The starting design was a 109-residue helical minibinder that lay with its fifth and sixth helices against a largely helical face of its target, the protein with UniProt accession A9BAB2. Every structure and binding effect described here was computed, not measured.

Target sequence: MRQRLTVSESKAIFHKEFPFVVPAVYRRLVDELIVELNLLKNQERFVADGVFAIGLTSIFLDFTKGYKPENQKGILLEAICKCTGFSASNLEQIALEAKKLANGLNTNEIKSLITDNNRDEKESTYKLINKNNHYSRIIAIGIYKLVDMQSNGFNKEEATENSYLDLVNNFGYTKERVEKDVNLYKSSLDKIEKALELIEMNIKDEKRRNKERVSRTKPGQ

Starting design: SPEEKIRELEEAVQRYPDHAKAWRELGRTLQEMGDYQRAVDSFRQAISMNPEDVDAYKRMAESLRRMGQYWEAIEMYWRALEIASAGDPELSQQITRALEEAYTLYYEE

This is the structural model for those sequences.
């Protein structure tokens, strides 16, 4: 019988694997991923497939765009994954493979790639893109990003932005559920972007005041 | 009596609408009576005046969970955890366990 990690145990491992301070603006992201990944790891029907991997890596990259120092981002993702029983390098490779497989495909061709992974306990092979995987918000973002990659970059038109909904039923989910989670994602990303802008403004103000203080206290006046 | 206490608190918040503690106590009493929607409305008022009130966030989340509004409950638990994480490990663990339950309910529908 394997021992299941609690969220508290996962957090303890995270702090060992990431021996740096997580800036306040990113702490919610880190904690939220640890909780969700811990819960997903324990789900019998969960498969860390290509759609999930695209979702996870996209969420991490989008929310950590402003992360300083840059060289800690890889260590951060690795720690989040390791403390919940995932491999960051494996997930990044799976995401890359799924992106390559879907590259240049239209919606109908992507529908052809979706396979039923609702098989019994003897399932012997991992499938890159699966139907009926255990639902999570991470998968919702994976579906959204899978289609967004085909539309020639980031969200140029409203009709293109909603094209991912055409795939949702093929994955075994409801459009309402997935759309809600995609919209929550977009709202959260906007909030962190605004928070980062405020932090940058405060840093500039502190630097300006320090220059003024140093100028006034110059020796030899 | 709870009903009398509710009337008294409702009069207090009408007369003094910026009284954060009265709003929180009204929310708590409504929650104990099972009136979760009015409890949430009251806790929201308390939070707007005191955004550091961990108890108000936790109780609001509990009421939202009882109404089946699981994502909204999750958001309030995260707000509570952000405040508590600064130096109360026991409270942080309590909120984390509540988050685990709320996520489980959210994904199980």
């Amino acid at each position: 019988m394997r021992q299941r990690l609690t969220v508290s145990e996962s957090k303890a491992i995270f702090h060992k694997e990431f021996p740096f301070v997580v800036p306040a603006v990113y702490r919610r992201l880190v904690d939220e991923l640890i909780v969700e990944l811990n819960l997903l790891k324990n789900q019998e029907r969960f498969v860390a497939d290509g759609v999930f991997a695209i979702g996870l890596t996209s969420i991490f990259l989008d929310f950590t765009k402003g992360y300083k120092p840059e060289n800690q981002k890889g260590i951060l993702l690795e720690a989040i994954c390791k403390c919940t029983g995932f491999s960051a390098s494996n997930l990044e490779q799976i995401a890359l493979e799924a992106k390559k497989l879907a590259n240049g495909l239209n919606t109908n061709e992507i529908k052809s790639l979706i396979t039923d992974n609702n098989r019994d306990e003897k399932e012997s092979t991992y499938k890159l893109i699966n139907k009926n995987n255990h639902y999570s918000r991470i998968i919702a973002i994976g579906i959204y990003k899978l289609v967004d990659m085909q539309s020639n970059g980031f969200n140029k038109e409203e009709a293109t932005e909603n094209s991912y909904l055409d795939l949702v039923n093929n994955f075994g989910y409801t459009k309402e559920r997935v759309e809600k989670d995609v919209n929550l994602y977009k709202s959260s990303l906007d909030k962190i972007e605004k928070a980062l802008e405020l932090i940058e403004m405060n840093i500039k103000d502190e630097k300006r005041r320090n220059k003024e203080r140093v100028s006034r206290t110059k020796p030899g006046q | 009596s709870p009903e009398e206490k509710i009337r008294e608190l409702e009069e207090a918040v009408q007369r003094y609408p910026d009284h954060a503690k009265a709003w929180r106590e009204l929310g708590r009493t409504l929650q104990e009576m099972g009136d979760y929607q009015r409890a949430v409305d009251s806790f929201r008022q308390a939070i707007s005046m005191n955004p550091e009130d961990v108890d108000a966030y936790k109780r609001m989340a509990e009421s939202l969970r009882r109404m089946g509004q699981y994502w909204e409950a999750i958001e309030m638990y995260w707000r509570a955890l952000e405040i508590a994480s600064a130096g109360d490990p026991e409270l942080s663990q309590q909120i984390t366990r509540a988050l685990e339950e709320a996520y489980t309910l959210y994904y199980e529908e």

From helix 5, the binder's W78 rested on target R28, D31, E32 and V35, its E75 formed a salt bridge with target R28, and its W71 lay against target R137 and L184. Along helix 6, binder T96 and E100 both touched target V7. Three binder tyrosines followed, Y103, Y106 and Y107, hydrogen-bonded to the target's E32, D181 and E36 respectively.

The first variant, S85Y, had predicted binding comparable to that of the start. The serine sat in a binder loop and made no lasting contact, while the tyrosine reached target R27. An aromatic ring can lie well along an arginine, but this contact brought no clear benefit, even with a new hydrogen bond from binder T96 to target K11. The serine stayed.

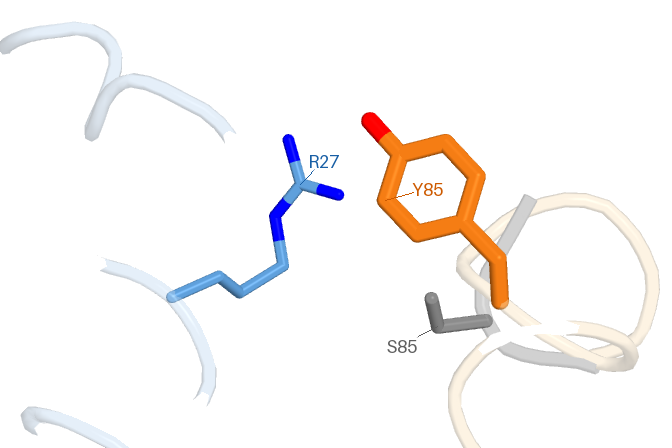
S85Y beside target R27, with the old side chain in gray, the new one in orange and the target's residues in blue. The close-ups each come from a single predicted structure, whose polar contacts are dashed; the description keeps to bonds found in a majority of the models.

From S85F, no real effect on affinity was expected. The phenylalanine leaned on target K11, whose long hydrocarbon stem offers a ring some nonpolar surface. Meanwhile binder Y103 lost its hydrogen bond to target E32, so a gain and a loss may have cancelled. The start remained the best design so far.

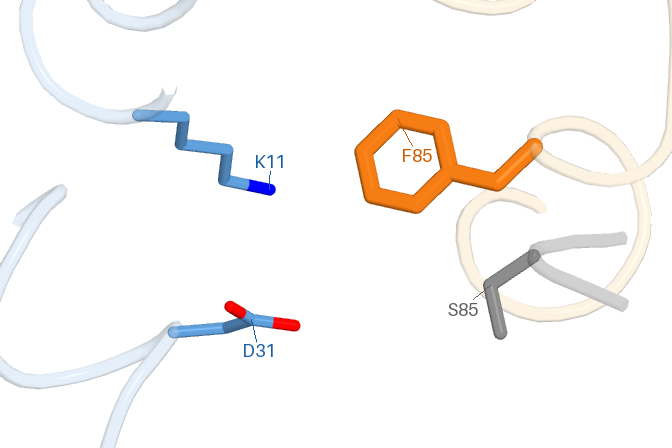
S85F with target K11 and D31.

E100M probably left the binder holding the target less tightly, according to the prediction. The glutamate on helix 6 had packed against target V7, and methionine might seem the more natural partner for a valine. Yet the variant could not be placed reliably on the target, which hints that the carboxylate mattered beyond that packing. The replacement was dropped.

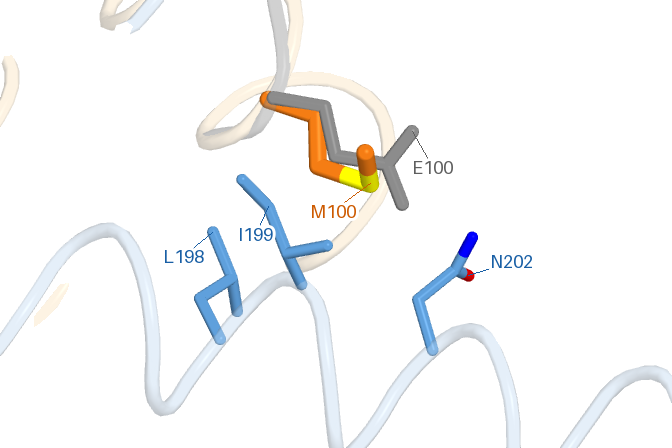
E100M, with the old binder laid onto the new pose and target L198, I199 and N202 drawn.

Tighter binding was computed for S85W. Where the loop serine had no steady partner, the tryptophan lay against both K11 and D31 of the target. The larger indole presumably spanned a patch that neither tyrosine nor phenylalanine had covered as well. This variant became the best design so far.

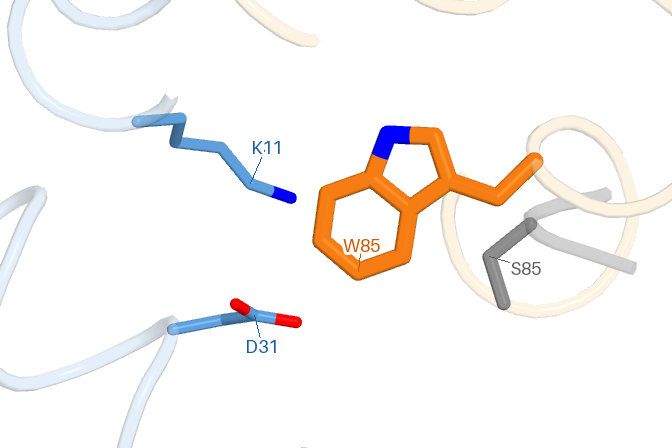
S85W with target K11 and D31.

With E100K, made on that new background, predicted binding worsened sharply. The glutamate's contact with target V7 gave way to a model with no dependable binding mode. A lysine could well be repelled by the nearby target R4 and K11, and that would fit the series: removing the negative charge had hurt, and reversing it hurt more. The glutamate was retained.

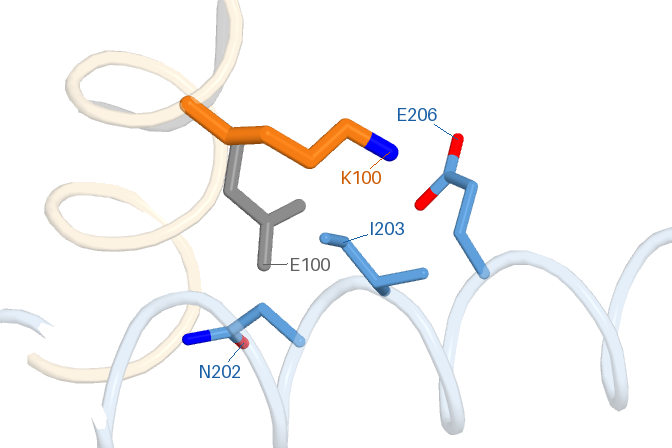
E100K, with the old binder superposed on the new pose and target N202, I203 and E206 drawn.

A86E and Q93E together made a slightly better binder in the prediction. Neither original residue had held a steady contact. Now E86, in the binder's loop, formed a salt bridge with target R27, and E93, on helix 6, hydrogen-bonded to target S8, although a backbone hydrogen bond between binder E109 and target R177 disappeared. Carboxylates suit both an arginine and a serine hydroxyl, but the small gain cannot be assigned to either replacement alone. Both were carried forward.

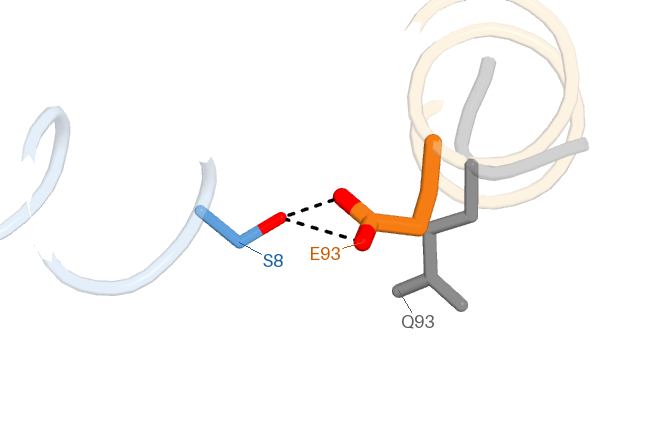
Q93E with target S8.

With E75I, modelled engagement of the target fell far below that of the best design so far. The glutamate on helix 5 had paired with target R28, and without it no convincing complex emerged. Isoleucine offers an arginine neither a countercharge nor a hydrogen-bond acceptor, so the salt bridge was probably an important anchor. The replacement was discarded.

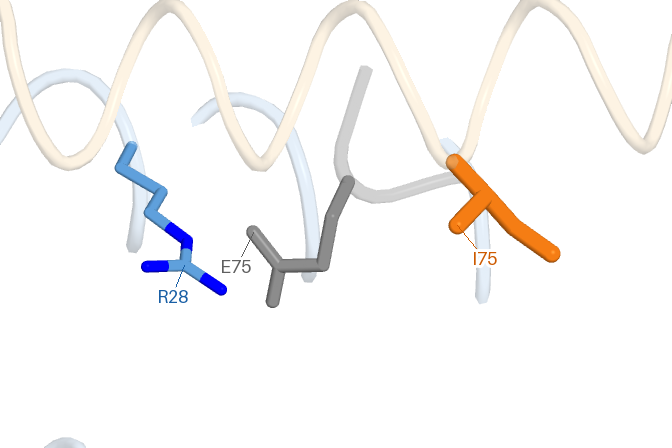
E75I with target R28.

The expected effect of T96M on affinity was detrimental. At this helix 6 position, methionine touched target V7 just as threonine had, gaining no partner for its extra length. Elsewhere, binder E109 picked up salt bridges to target R177 and K180, while binder E86 let go of target R27 and binder Y103 came off target L39. That exchange may have been unfavorable, though the contacts do not settle the cause. The variant was set aside.

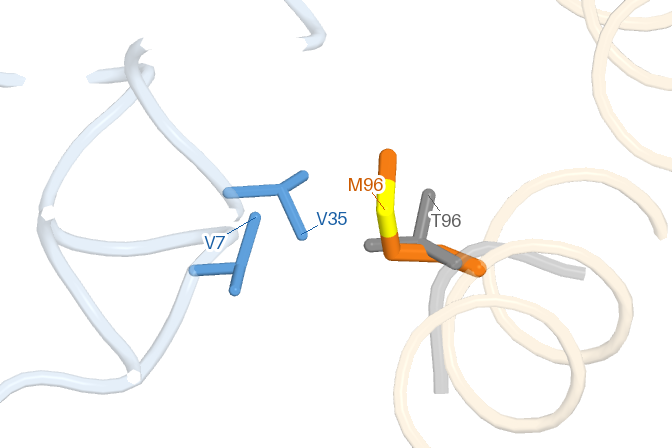
T96M with target V7 and V35.

T96W was predicted to leave the binder attached less tightly. The tryptophan extended the threonine's contact with target V7 to K11 and V35 as well, but the whole binder shifted. Its E75 lost the salt bridge to target R28, and its W71 moved from target R137 and L184 onto Y135, S136 and R177. The indole seems to have been accommodated at the expense of helix 5, and it was not kept.

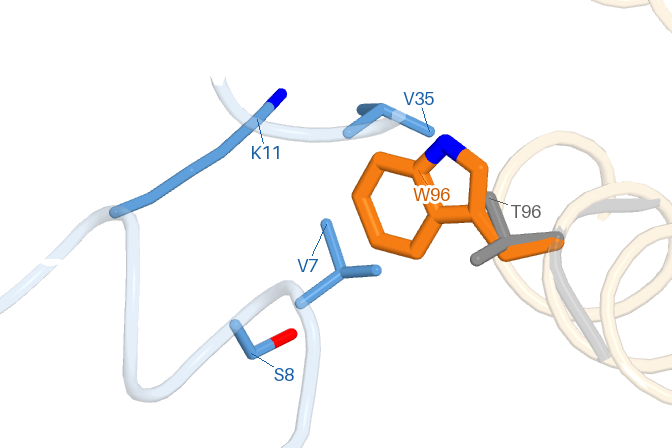
T96W, with the old binder laid onto the new pose and target V7, S8, K11 and V35 drawn.

Much weaker binding was computed for Y106N. Near the end of helix 6, the tyrosine had packed against target R137, hydrogen-bonded to target D181 and made a backbone hydrogen bond with target R177. The asparagine variant gave no trustworthy arrangement to compare. Asparagine can form hydrogen bonds too, but it likely lacked the reach and broad face needed here, and the tyrosine stayed.

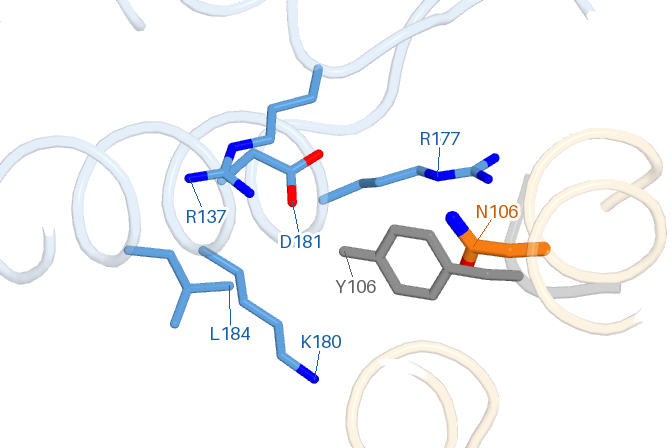
Y106N with target R137, R177, K180, D181 and L184.

With T96Y, predicted binding improved greatly. The threonine had touched only target V7, whereas the tyrosine covered V7, K11 and V35 and also hydrogen-bonded to K11. Farther along the helix, binder Y103 gained packing against target E32, and binder Y106 against target K180. Methionine had not covered this patch, and tryptophan had done so with the binder displaced, so a single ring with a polar tip was plausibly the size and chemistry that fitted. This became the best design so far.

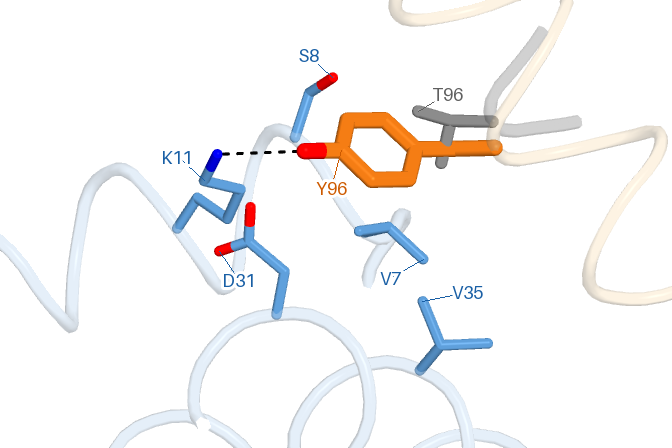
T96Y with target V7, S8, K11, D31 and V35.

T104K brought essentially no change in computed binding. The threonine, on helix 6, had only grazed target L39, and the lysine merely brushed target Q43, with the binder in a different orientation. Neither side chain appeared to contribute much, and the lysine was not adopted.

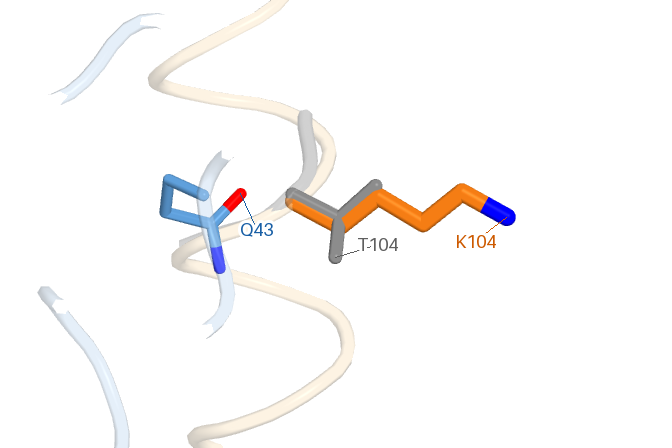
T104K, with the old binder superposed on the new pose and target Q43 drawn.

For T104H, modelled engagement was on a par with the best design so far. A faint contact with target L39 was traded for equally faint ones with target R4 and Q43. The binder shifted, its W71 changing partners, its E75 losing target R28 and its E72 gaining a salt bridge to target R177. These changes may have offset one another, and the histidine was left behind.

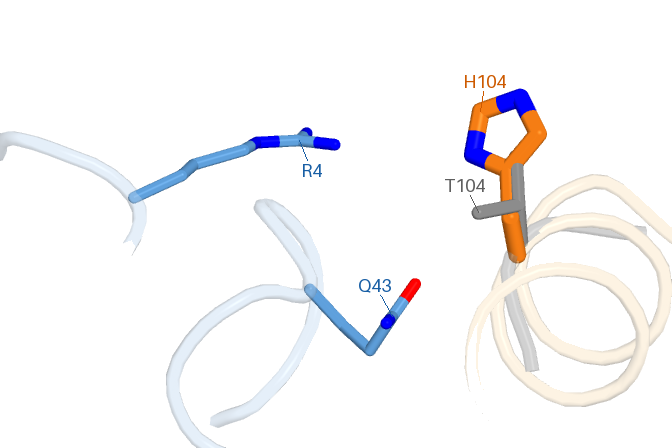
T104H, with the old binder laid onto the new pose and target R4 and Q43 drawn.

The predicted effect of T104R on affinity was slightly beneficial. Arginine settled against target L39, which the threonine had hardly reached, while binder W71 and Y106 both lost their packing against target R137. Since lysine had not helped, the modest gain more likely came from contact with the leucine than from positive charge alone. The replacement was carried forward.

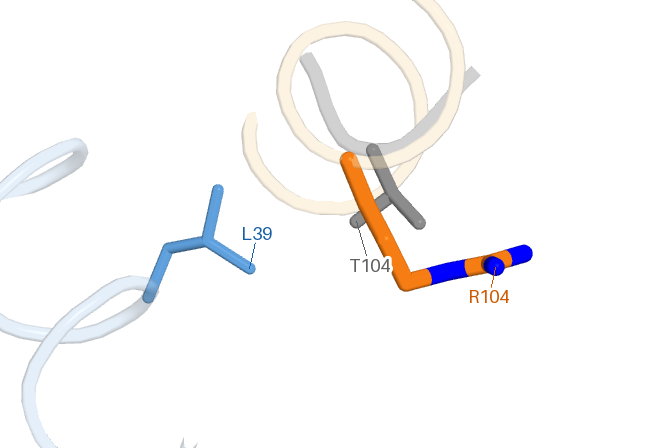
T104R with target L39.

Y103M was expected to leave the binder holding on far less tightly. This helix 6 tyrosine had lain across target E32, V35 and E36 and hydrogen-bonded to E32, and the methionine variant found no well-defined placement. A valine flanked by acids probably calls for both a flat nonpolar surface and a hydrogen-bond donor, a combination that methionine lacks. The tyrosine was retained.

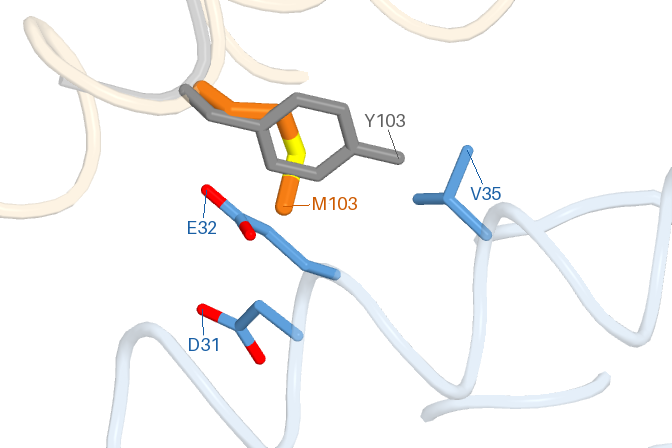
Y103M, with the old binder superposed on the new pose and target D31, E32 and V35 drawn.

Far weaker binding was computed for E86H. In the best design so far, this loop glutamate no longer had a steady contact, yet replacing it left the binder's position on the target uncertain. The contacts do not explain so large a loss. The earlier salt bridge with target R27 suggests that attraction to the basic surface nearby might have mattered, and the glutamate stayed.

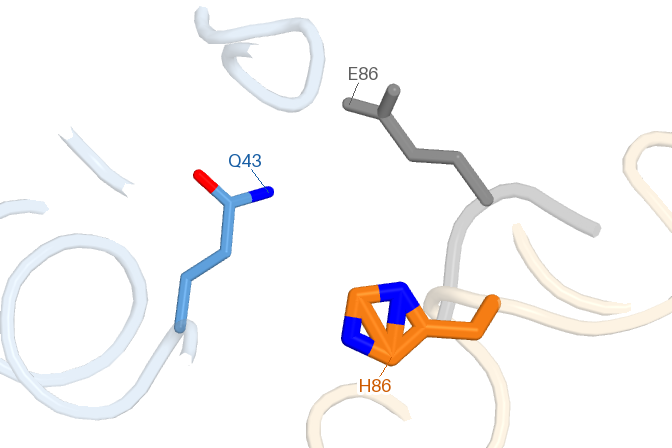
E86H, with the old binder laid onto the new pose and target Q43 drawn.

The best design overall combined S85W, A86E, Q93E, T96Y and T104R. Its predicted binding was far better than that of the start, and its interface was modelled with confidence.

Final design: SPEEKIRELEEAVQRYPDHAKAWRELGRTLQEMGDYQRAVDSFRQAISMNPEDVDAYKRMAESLRRMGQYWEAIEMYWRALEIAWEGDPELSEQIYRALEEAYRLYYEE

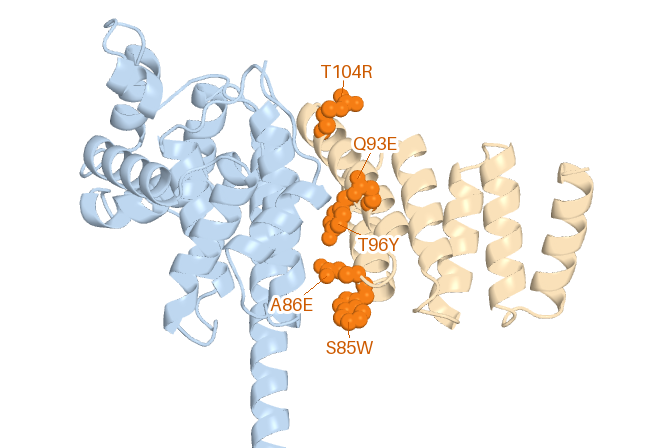
The whole final complex, with the target in pale blue, the binder in pale orange and the side chains that differ from the start as orange spheres.

Against this target, the predictions favored a row of tyrosines on the binder's helix 6, each combining packing with hydrogen bonding. In the final model, binder Y96 covered target V7, K11 and V35 and bonded to K11 and D31, binder Y103 bonded to target E32, and binder Y106 to target D181. The binder's Y107, W71 and W78 also lay in the interface, though no variant tested them. In the binder's loop, tryptophan was the preferred ring at position 85, where it ended up against target R27, and on helix 6 an arginine at 104 added a little.

The predictions also favored acidic side chains near the target's basic ones: binder E75 opposite target R28, and binder E100, which in the final model formed a salt bridge with target R4. Glutamate was much preferred to histidine at binder position 86, while the one at 93, facing target S8, was tested only as part of a pair. They argued against giving up the binder's acids at 75, 86 and 100, against trading its tyrosines at 103 and 106 for smaller nonaromatic residues, and against methionine or tryptophan at 96, where added bulk alone did not improve predicted binding.